User: The target is the antitoxin Xre/MbcA/ParS-like toxin-binding domain-containing protein.

Target sequence: MNAVAIEAGLGIFENVGRVLGMRVRSEEDILRATSRGLPVRAYNKADKLFGFPAGLIGSATTIRRRQENNAPLSRAESEALVRVLRVFAEAAQLYGDDAKAIAWMKRPAKYLDGRPPVSPLALSATDSGARLMEAQITKTAYGMPG

Starting minibinder: SMKEELEKILKMLEAETISSEDQVQVNIVVGIAANRLGNKEAEEIGFDFSSGKVSKERMKREVKKLIRELDQ

Here is the predicted structure of the unmutated complex.
């Protein structure tokens, strides 16, 4: 019962890996990859899909320099990228459609009391924002399986 | 079930205030339901509600319409 719930994230890892162009099967894979720094080609692949705003994963200047030098992302940049991709993978699984999940992630909404509208994409680059999005997606998935 | 989740959303919309967590639920549940029913208009109205462009009363009417679509 709870053991099955612990295994429920296997499709999530595969989807994160698909976007990064990397083999990802576990939390350990993510930990090792982010600790080394994700290759810049993984950033480029994700950026092509989402069109990241400047500063979301890293500053425009820093990211351009990494691209020119084929240098890995920093650990912090890698962790932000993975947080975004986890939320995407969960949303895509729920929608059954990558394009719909991306569109949802990019649309601002009034998710925070007393604050201007903000997109799930912007929230997902932060730890607290990603946790909020993941919790709500998971809640919906349990209520609307299939 | 989709119907049960939409009924929960309707109750949230009937409340005097909607918490941030419930606003996320409104957006996600309406979006998923509209998508599965092929109702592109409802999907956009859900986003417009979440961005403040559509009133709570309009959103309630659209959720009731989605529930009726499921009952057919």
């Amino acid at each position: 019962m709870n053991a099955v719930a612990i295994e429920a994230g296997l499709g999530i890892f595969e989807n994160v890996g698909r976007v990064l162009g990397m083999r990802v099967r576990s939390e350990e894979d993510i930990l090792r990859a982010t600790s080394r720094g994700l290759p810049v080609r993984a950033y480029n692949k994700a950026d092509k899909l989402f069109g990241f705003p400047a500063g979301l994963i890293g500053s425009a200047t820093t990211i351009r320099r990494r691209q020119e030098n084929n240098a890995p992302l920093s650990r912090a940049e890698s962790e932000a990228l993975v947080r975004v991709l986890r939320v995407f993978a969960e949303a895509a699984q729920l929608y059954g459609d990558d394009a719909k999940a991306i569109a949802w992630m990019k649309r601002p909404a009034k998710y925070l009391d007393g604050r201007p509208p903000v997109s799930p994409l912007a929230l997902s680059a932060t730890d607290s924002g990603a946790r909020l999005m993941e919790a709500q997606i998971t809640k919906t998935a349990y209520g609307m399986p299939g | 079930s989709m119907k049960e989740e939409l009924e929960k959303i309707l109750k949230m919309l009937e409340a005097e205030t909607i918490s941030s967590e419930d606003q996320v639920q409104v957006n996600i549940v309406v979006g998923i339901a509209a998508n599965r029913l092929g109702n592109k208009e409802a999907e956009e109205i859900g986003f417009d509600f979440s961005s403040g462009k559509v009133s709570k009363e309009r959103m309630k009417r659209e959720v009731k319409k989605l529930i009726r679509e499921l009952d057919q």

Reply: All structures and binding outcomes here are computed predictions, not measurements.

User: What does Ser1→Ile + Gln25→Glu do to the binder?

Reply: This candidate is predicted to be strongly deleterious. In the starting design, the backbone of binder Ser1 hydrogen-bonds to that of target Gly143, while Gln25, on binder helix 2, hydrogen-bonds to target Gln136 and Thr140 and rests against Lys139. With both replacements, the binder cannot be placed reliably on the target, and neither can be blamed alone. The starting design remains the parent, the one each candidate is built from and compared with.

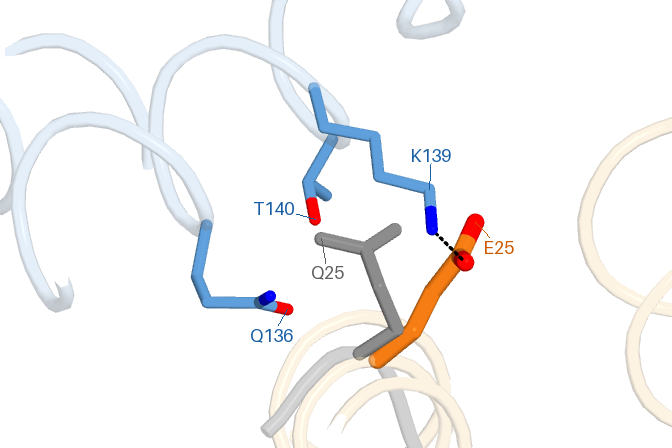
Gln25→Glu is shown with the old side chain in gray, the new one in orange, and target Gln136, Lys139 and Thr140 in blue. These views use one predicted model apiece and draw its polar contacts as dashes; a bond that most other predictions lack is treated as absent in the text.

User: What about Ser19→Asn + Ser51→Ile?

Reply: The pair is predicted to be strongly deleterious. Binder Ser19 lies in a loop with no lasting target contact, and Ser51, on helix 3, only grazes target Pro108 and Ala109. The candidate has no dependable bound arrangement, a result that such sparse contacts do not explain.

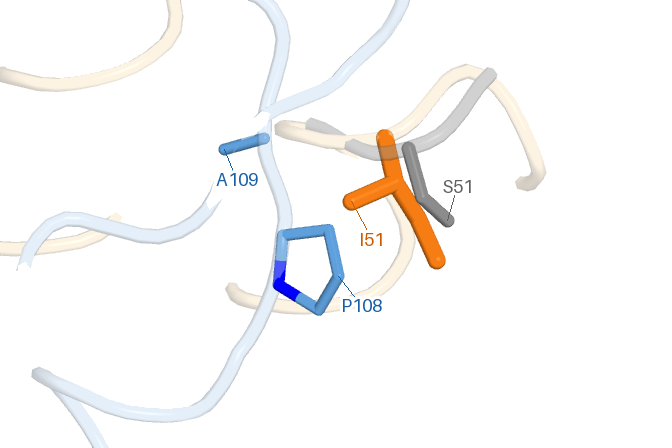
Ser51→Ile is shown beside target Pro108 and Ala109.

User: How does Phe47→Glu fare?

Reply: It is predicted to be deleterious. Phe47, on binder helix 3, lies against target Trp104 and Arg107. Glutamate stays against Arg107 and forms a salt bridge with it, but the Trp104 contact disappears, as does the bridge from binder Glu44 to that same arginine. The candidate seems to give up aromatic packing merely to swap one ion pair for another.

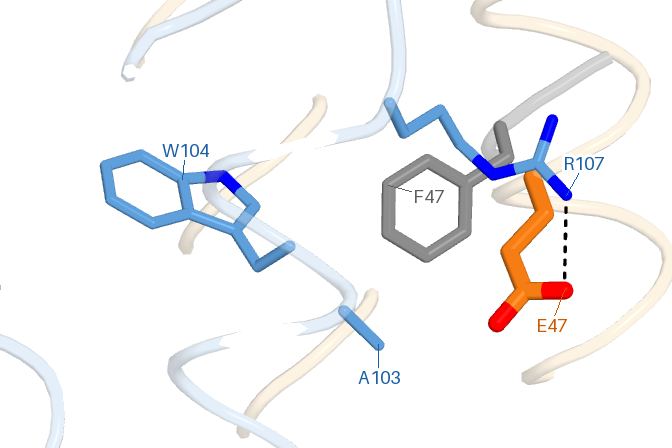
Phe47→Glu appears with target Ala103, Trp104 and Arg107.

User: And Ser1→Val + Glu21→Gln?

Reply: Together they are predicted to be deleterious. Binder Val1 loses the backbone hydrogen bond to target Gly143. On helix 2, binder Glu21 only brushes target Leu132 and Gln136, whereas Gln21 makes a backbone hydrogen bond to Gln136. Binder Asp22 gains a salt bridge with target Lys139, but binder Gln25 loses its bond to the Gln136 backbone, and binder Asn27 its bonds to target Trp104 and Tyr111. The losses probably outweigh the gains, though either replacement could be responsible.

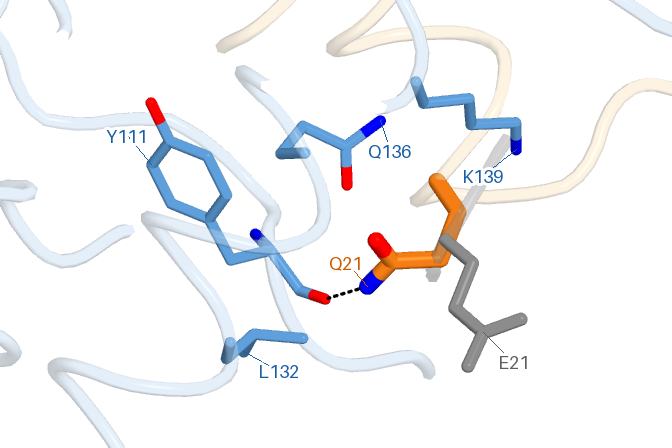
Glu21→Gln is drawn with target Tyr111, Leu132, Gln136 and Lys139.

User: What happens with Ser20→Val?

Reply: This replacement is predicted to be beneficial. Ser20, on binder helix 2, hydrogen-bonds to the target backbone at Tyr111 and Asp113. Valine gives up those bonds and settles against Leu112 in the same target loop. A compact nonpolar contact may be worth more here than hydrogen bonds for which water can compete. The candidate becomes the parent.

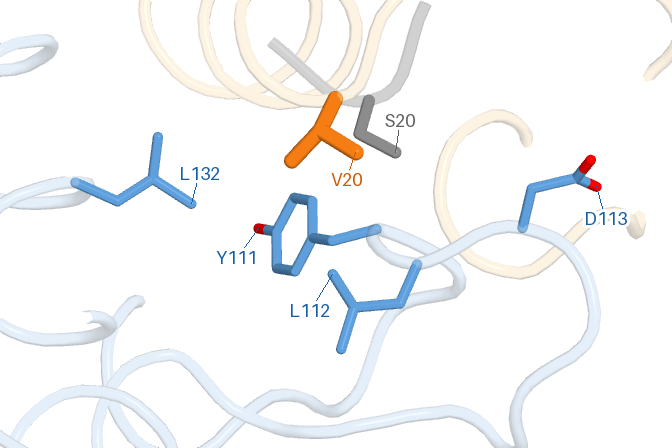
Ser20→Val is shown among target Tyr111, Leu112, Asp113 and Leu132.

User: What does Arg36→Ile do?

Reply: Its effect is predicted to be strongly deleterious. In the parent, Arg36 reaches from binder helix 2 to lie against target Met144 and hydrogen-bond to its backbone. With isoleucine, no convincing complex emerges. A short, branched hydrocarbon side chain cannot donate that bond, which may help secure the target's C-terminal tail.

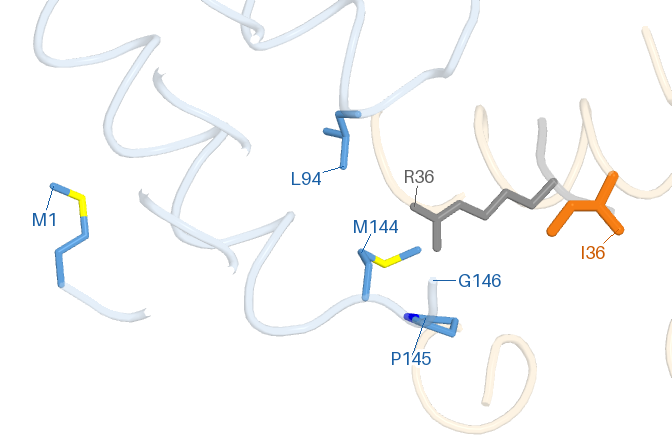
Arg36→Ile appears with target Met1, Leu94, Met144, Pro145 and Gly146.

User: How about Glu21→Asp?

Reply: That is predicted to be strongly deleterious. In the current parent, binder Glu21 rests against target Leu132 and Gln136. Aspartate hardly reaches either, although binder Ser50 gains contact with target Ala109. Since the charge is the same and the side chain is one methylene shorter, lost reach is a plausible cause.

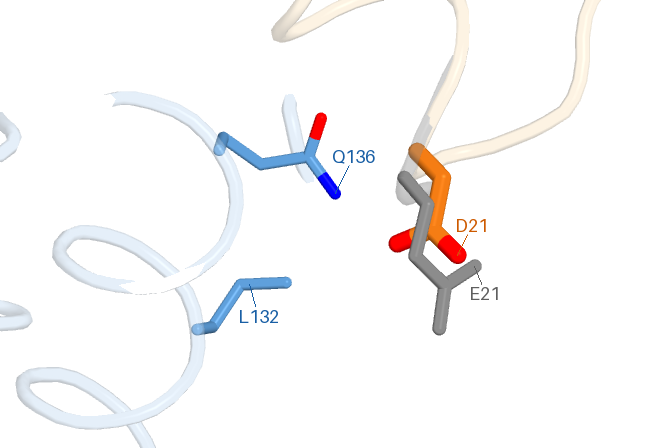
Glu21→Asp is drawn beside target Leu132 and Gln136.

User: What is the outcome of Arg36→Glu?

Reply: The candidate is predicted to be strongly deleterious. It has no reliable placement on the target, whereas the parent's Arg36 touches target Met144 and bonds to its backbone. Glutamate reverses the charge, but uncharged isoleucine also fares badly, so the likelier shared problem is the loss of a long hydrogen-bond donor.

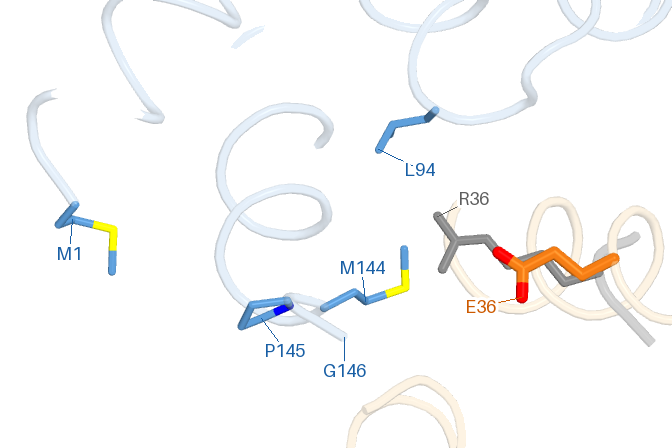
Arg36→Glu is shown with target Met1, Leu94, Met144, Pro145 and Gly146.

User: And Val20→Lys?

Reply: Lysine here is predicted to be strongly deleterious. Binder Val20 sits against target Leu112, and after the replacement the binder's position becomes uncertain. Both serine and valine are small, so a long, charged side chain may be hard to accommodate beside that leucine. Valine stays.

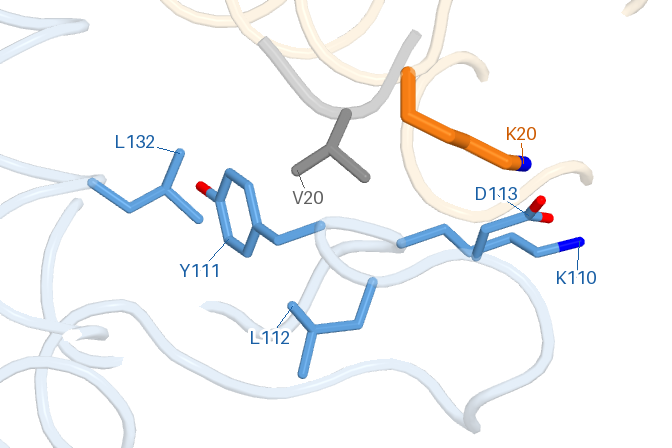
Val20→Lys appears among target Lys110, Tyr111, Leu112, Asp113 and Leu132.

User: What comes of Gln23→Lys + Gln25→Tyr?

Reply: The combination is predicted to be beneficial. On binder helix 2, Gln23 only skims target Lys110 and Tyr111, while Lys23 lies against Tyr111 and forms a salt bridge with target Asp113. Binder Tyr25 gives up glutamine's hydrogen bonds to target Gln136 and Thr140, resting against Lys139 and Thr140. Elsewhere, binder Val24 gains packing with target Leu132, while binder Glu21 and Asn27 lose theirs with target Gln136 and Tyr111, respectively. The new charge pair and the broad aromatic ring may both help, but their effects are not separated here. Both enter the parent.

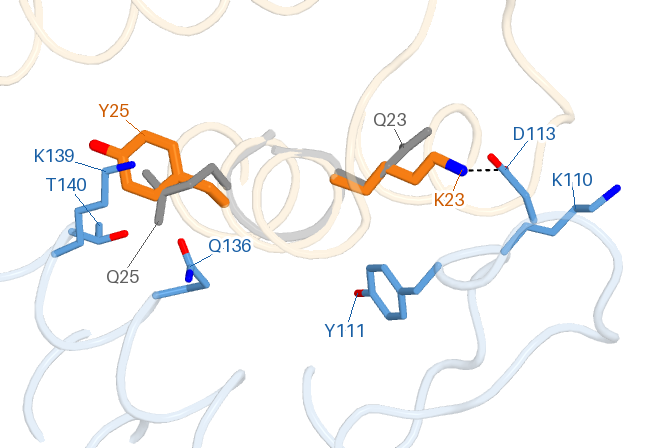
Gln23→Lys + Gln25→Tyr is drawn with target Lys110, Tyr111, Asp113, Gln136, Lys139 and Thr140.

User: How does Arg36→Met fare?

Reply: It is predicted to be strongly deleterious. Methionine loses arginine's hydrogen bond to the backbone of target Met144 and scarcely meets that residue. Binder Glu5, Val29 and Ile32 also lose their contacts with Met144. A long, flexible side chain is apparently not enough, and arginine's bond may hold the target's tail where other binder residues can gather around it.

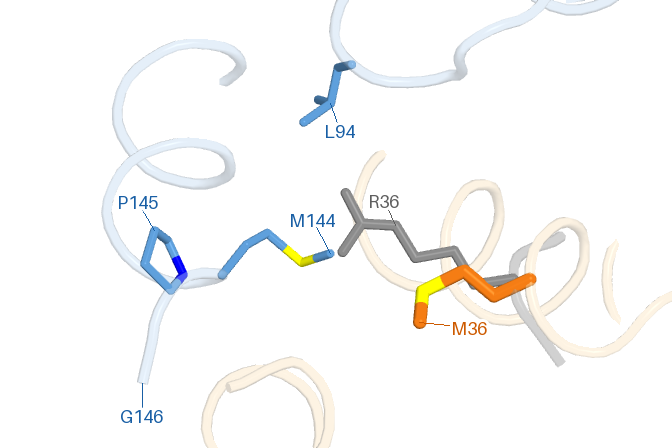
Arg36→Met is shown with target Leu94, Met144, Pro145 and Gly146.

User: What about Asp48→Leu?

Reply: This one is predicted to be strongly deleterious. Asp48, on binder helix 3, has no persistent contact with the target, yet the leucine candidate yields no trustworthy complex. The interface contacts offer no explanation.

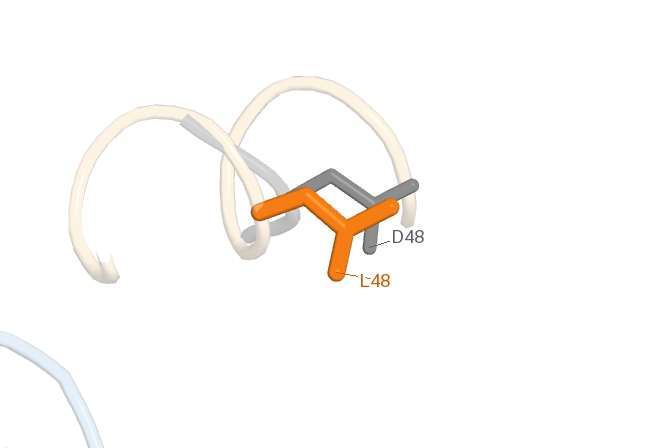
Asp48→Leu is shown with no target residue close enough to be drawn.

User: What does Lys23→His do?

Reply: The replacement is predicted to be strongly deleterious. Binder His23 still lies against target Tyr111, but the salt bridge to target Asp113 is gone. Histidine is shorter than lysine and mostly uncharged at neutral pH, which suggests that the ion pair is an important part of what Lys23 contributes.

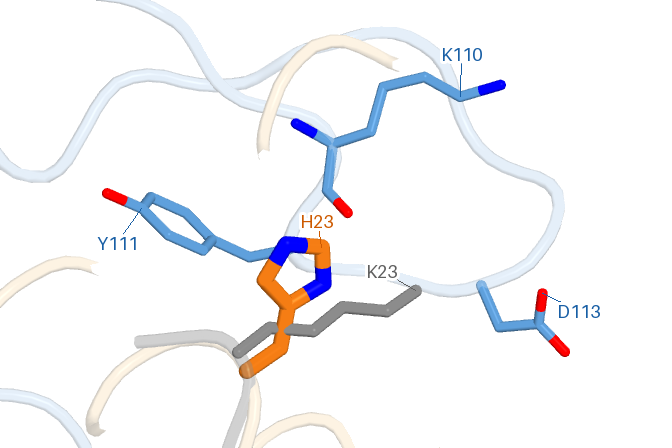
Lys23→His appears beside target Lys110, Tyr111 and Asp113.

User: And Asn27→Asp?

Reply: Aspartate here is predicted to be beneficial. Asn27, on binder helix 2, hydrogen-bonds to target Trp104 and Tyr111. Asp27 keeps those bonds and also presses against Tyr111. Its charged carboxylate may be a better acceptor for the tryptophan NH and tyrosine hydroxyl. Binder Val29 loses contact with target Met144, and binder Glu44 loses its salt bridge with target Arg107, but the candidate still becomes the parent.

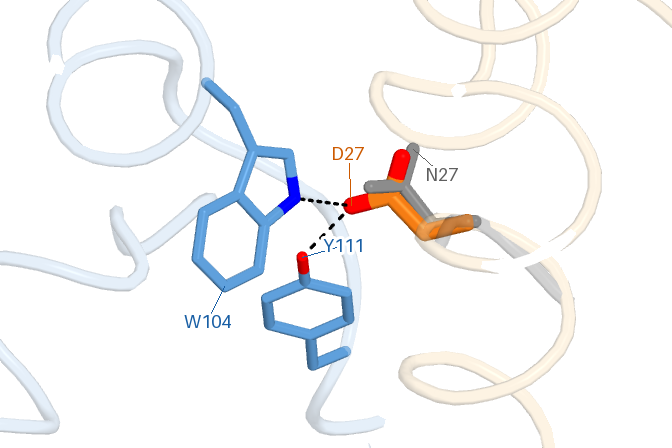
Asn27→Asp is drawn with target Trp104 and Tyr111.

User: What happens with Glu43→Asp?

Reply: That candidate is predicted to be strongly deleterious. Glu43, on binder helix 3, forms a salt bridge with target Lys100, and with aspartate there is no well-defined binding mode. The shorter side chain may hold its charge too far from the lysine.

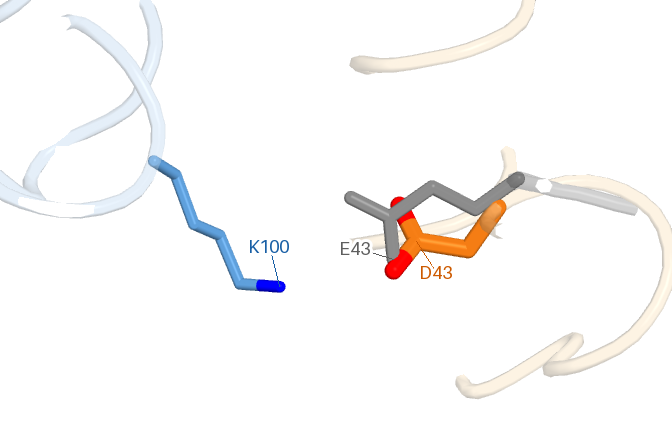
Glu43→Asp is shown near target Lys100, with the candidate laid onto the parent's pose.

User: How about Lys53→Tyr?

Reply: It is predicted to be strongly deleterious. Lys53 sits in a binder loop and makes no consistent target contact. With tyrosine, the binder cannot be positioned with confidence, for reasons the contacts do not reveal.

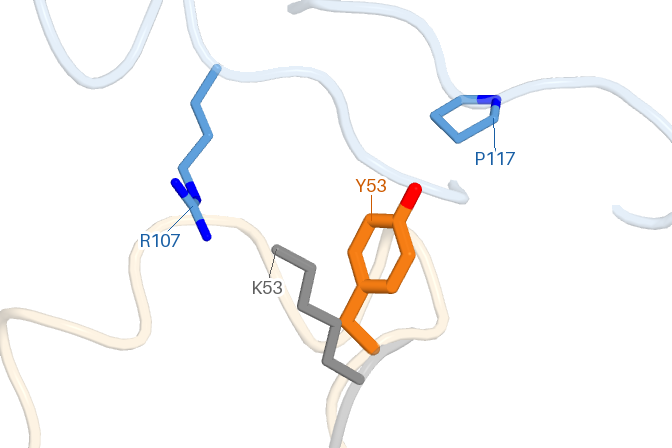
Lys53→Tyr appears with target Arg107 and Pro117, with the candidate overlaid on the parent's pose.

User: What is the effect of Gly52→Trp?

Reply: The effect is predicted to be strongly deleterious. Gly52, in the same binder loop, lightly touches target Lys110, and the tryptophan candidate has no dependable bound structure. Glycine permits backbone angles that other residues resist, so loop strain or sheer bulk could be the cause.

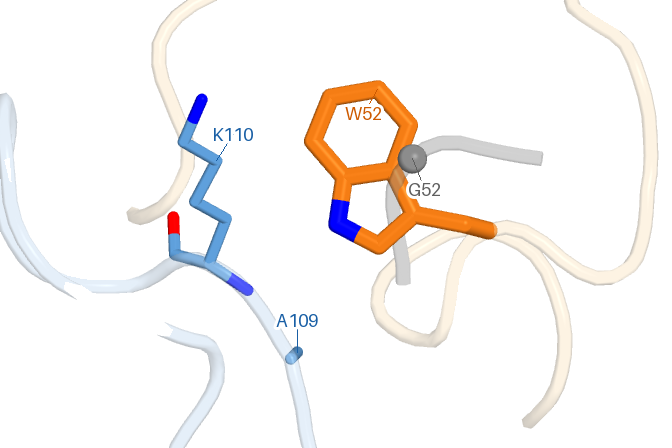
Gly52→Trp is drawn beside target Ala109 and Lys110.

User: What comes of Glu21→Leu + Asp48→Thr?

Reply: This pair is predicted to be strongly deleterious. Binder Leu21 rests against target Leu132 as glutamate does, while binder Thr48 loses the faint contact that Asp48 has with target Arg107 in this parent. Binder Val20 and Val29 gain contacts with target Lys110 and Met144, respectively, but binder Lys23 loses both its packing against target Tyr111 and its bridge to Asp113. Losing that bridge may account for the result, though it cannot be traced to either replacement alone.

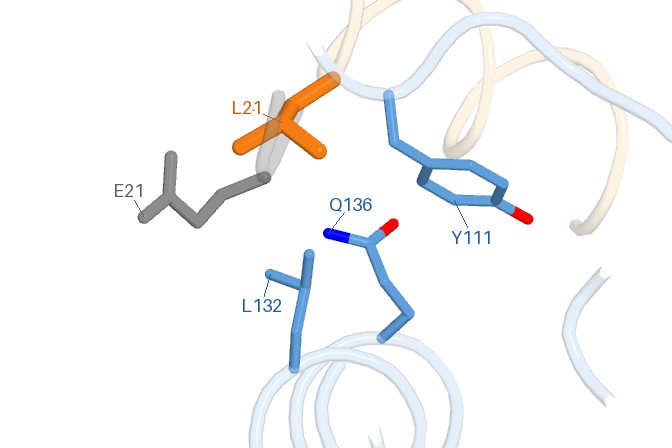
Glu21→Leu is shown with target Tyr111, Leu132 and Gln136.

User: How does Ala33→Arg fare?

Reply: Arginine here is predicted to be strongly deleterious. Ala33, on binder helix 2, just grazes target Met144. Arginine only brushes Met144 and Pro145, and the binder shifts on the target. Binder Val20 gains contact with target Lys110, and binder Glu21 gains a backbone hydrogen bond to target Gln136 and a salt bridge with Lys139. However, binder Ser1 and Glu5 let go of target Gly143, and binder Met2 leaves target Met144. The extra bulk may pry the binder's N-terminus away from the target's tail, and the parent is kept.

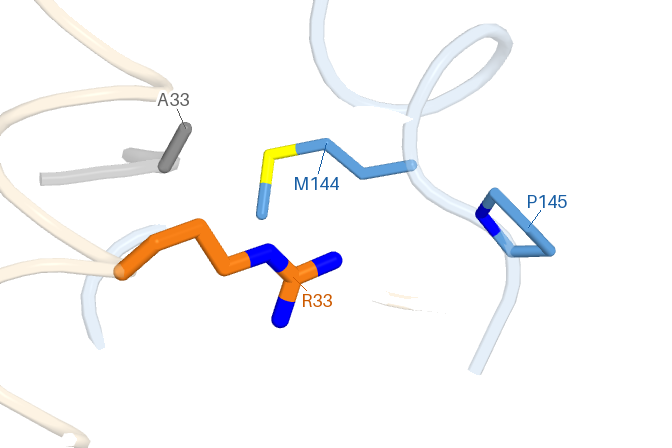
Ala33→Arg appears beside target Met144 and Pro145.

User: Which design is best overall?

Reply: It is the one carrying Ser20→Val + Gln23→Lys + Gln25→Tyr + Asn27→Asp, a set predicted to be strongly beneficial relative to the start, with a confidently modelled interface.

Final sequence: SMKEELEKILKMLEAETISVEDKVYVDIVVGIAANRLGNKEAEEIGFDFSSGKVSKERMKREVKKLIRELDQ

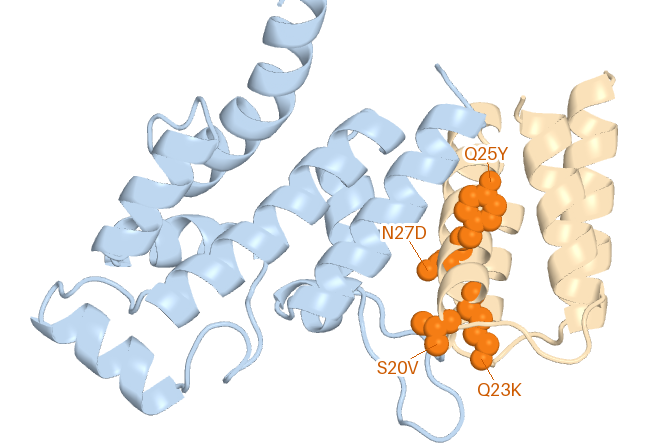
The whole final complex shows the target in pale blue and the binder in pale orange, with side chains that differ from the start as orange spheres.

User: What does this target want from a binder?

Reply: The predictions favor a nonpolar face on binder helix 2, bordered by well-placed polar groups. Binder Val24 meets target Tyr111, Leu132, Met133 and Gln136; binder Ile28 meets target Trp104, Gln136, Ile137 and Thr140; and binder Ile32 meets target Leu94, Tyr95 and Met144. No candidate tests these central positions.

Around them, the favored binder residues are a small nonpolar valine at 20 for target Leu112, a positive lysine at 23 for target Asp113, and an acceptor, aspartate, at 27 for target Trp104 and Tyr111. Tyrosine at 25 lies against target Lys139 and Thr140, although its benefit is seen only together with Lys23. The predictions also favor keeping the binder's long glutamates at 21 and 43, its aromatic Phe47, and Arg36 as a donor to the backbone of target Met144, along with the N-terminal contacts to that tail.

In the binder, they disfavor shortening those glutamates, removing the charge at 23, replacing Arg36, and putting large side chains at 20, 33 or 52. Even Asp48 and Lys53, with little or no target contact, should not be assumed free to change.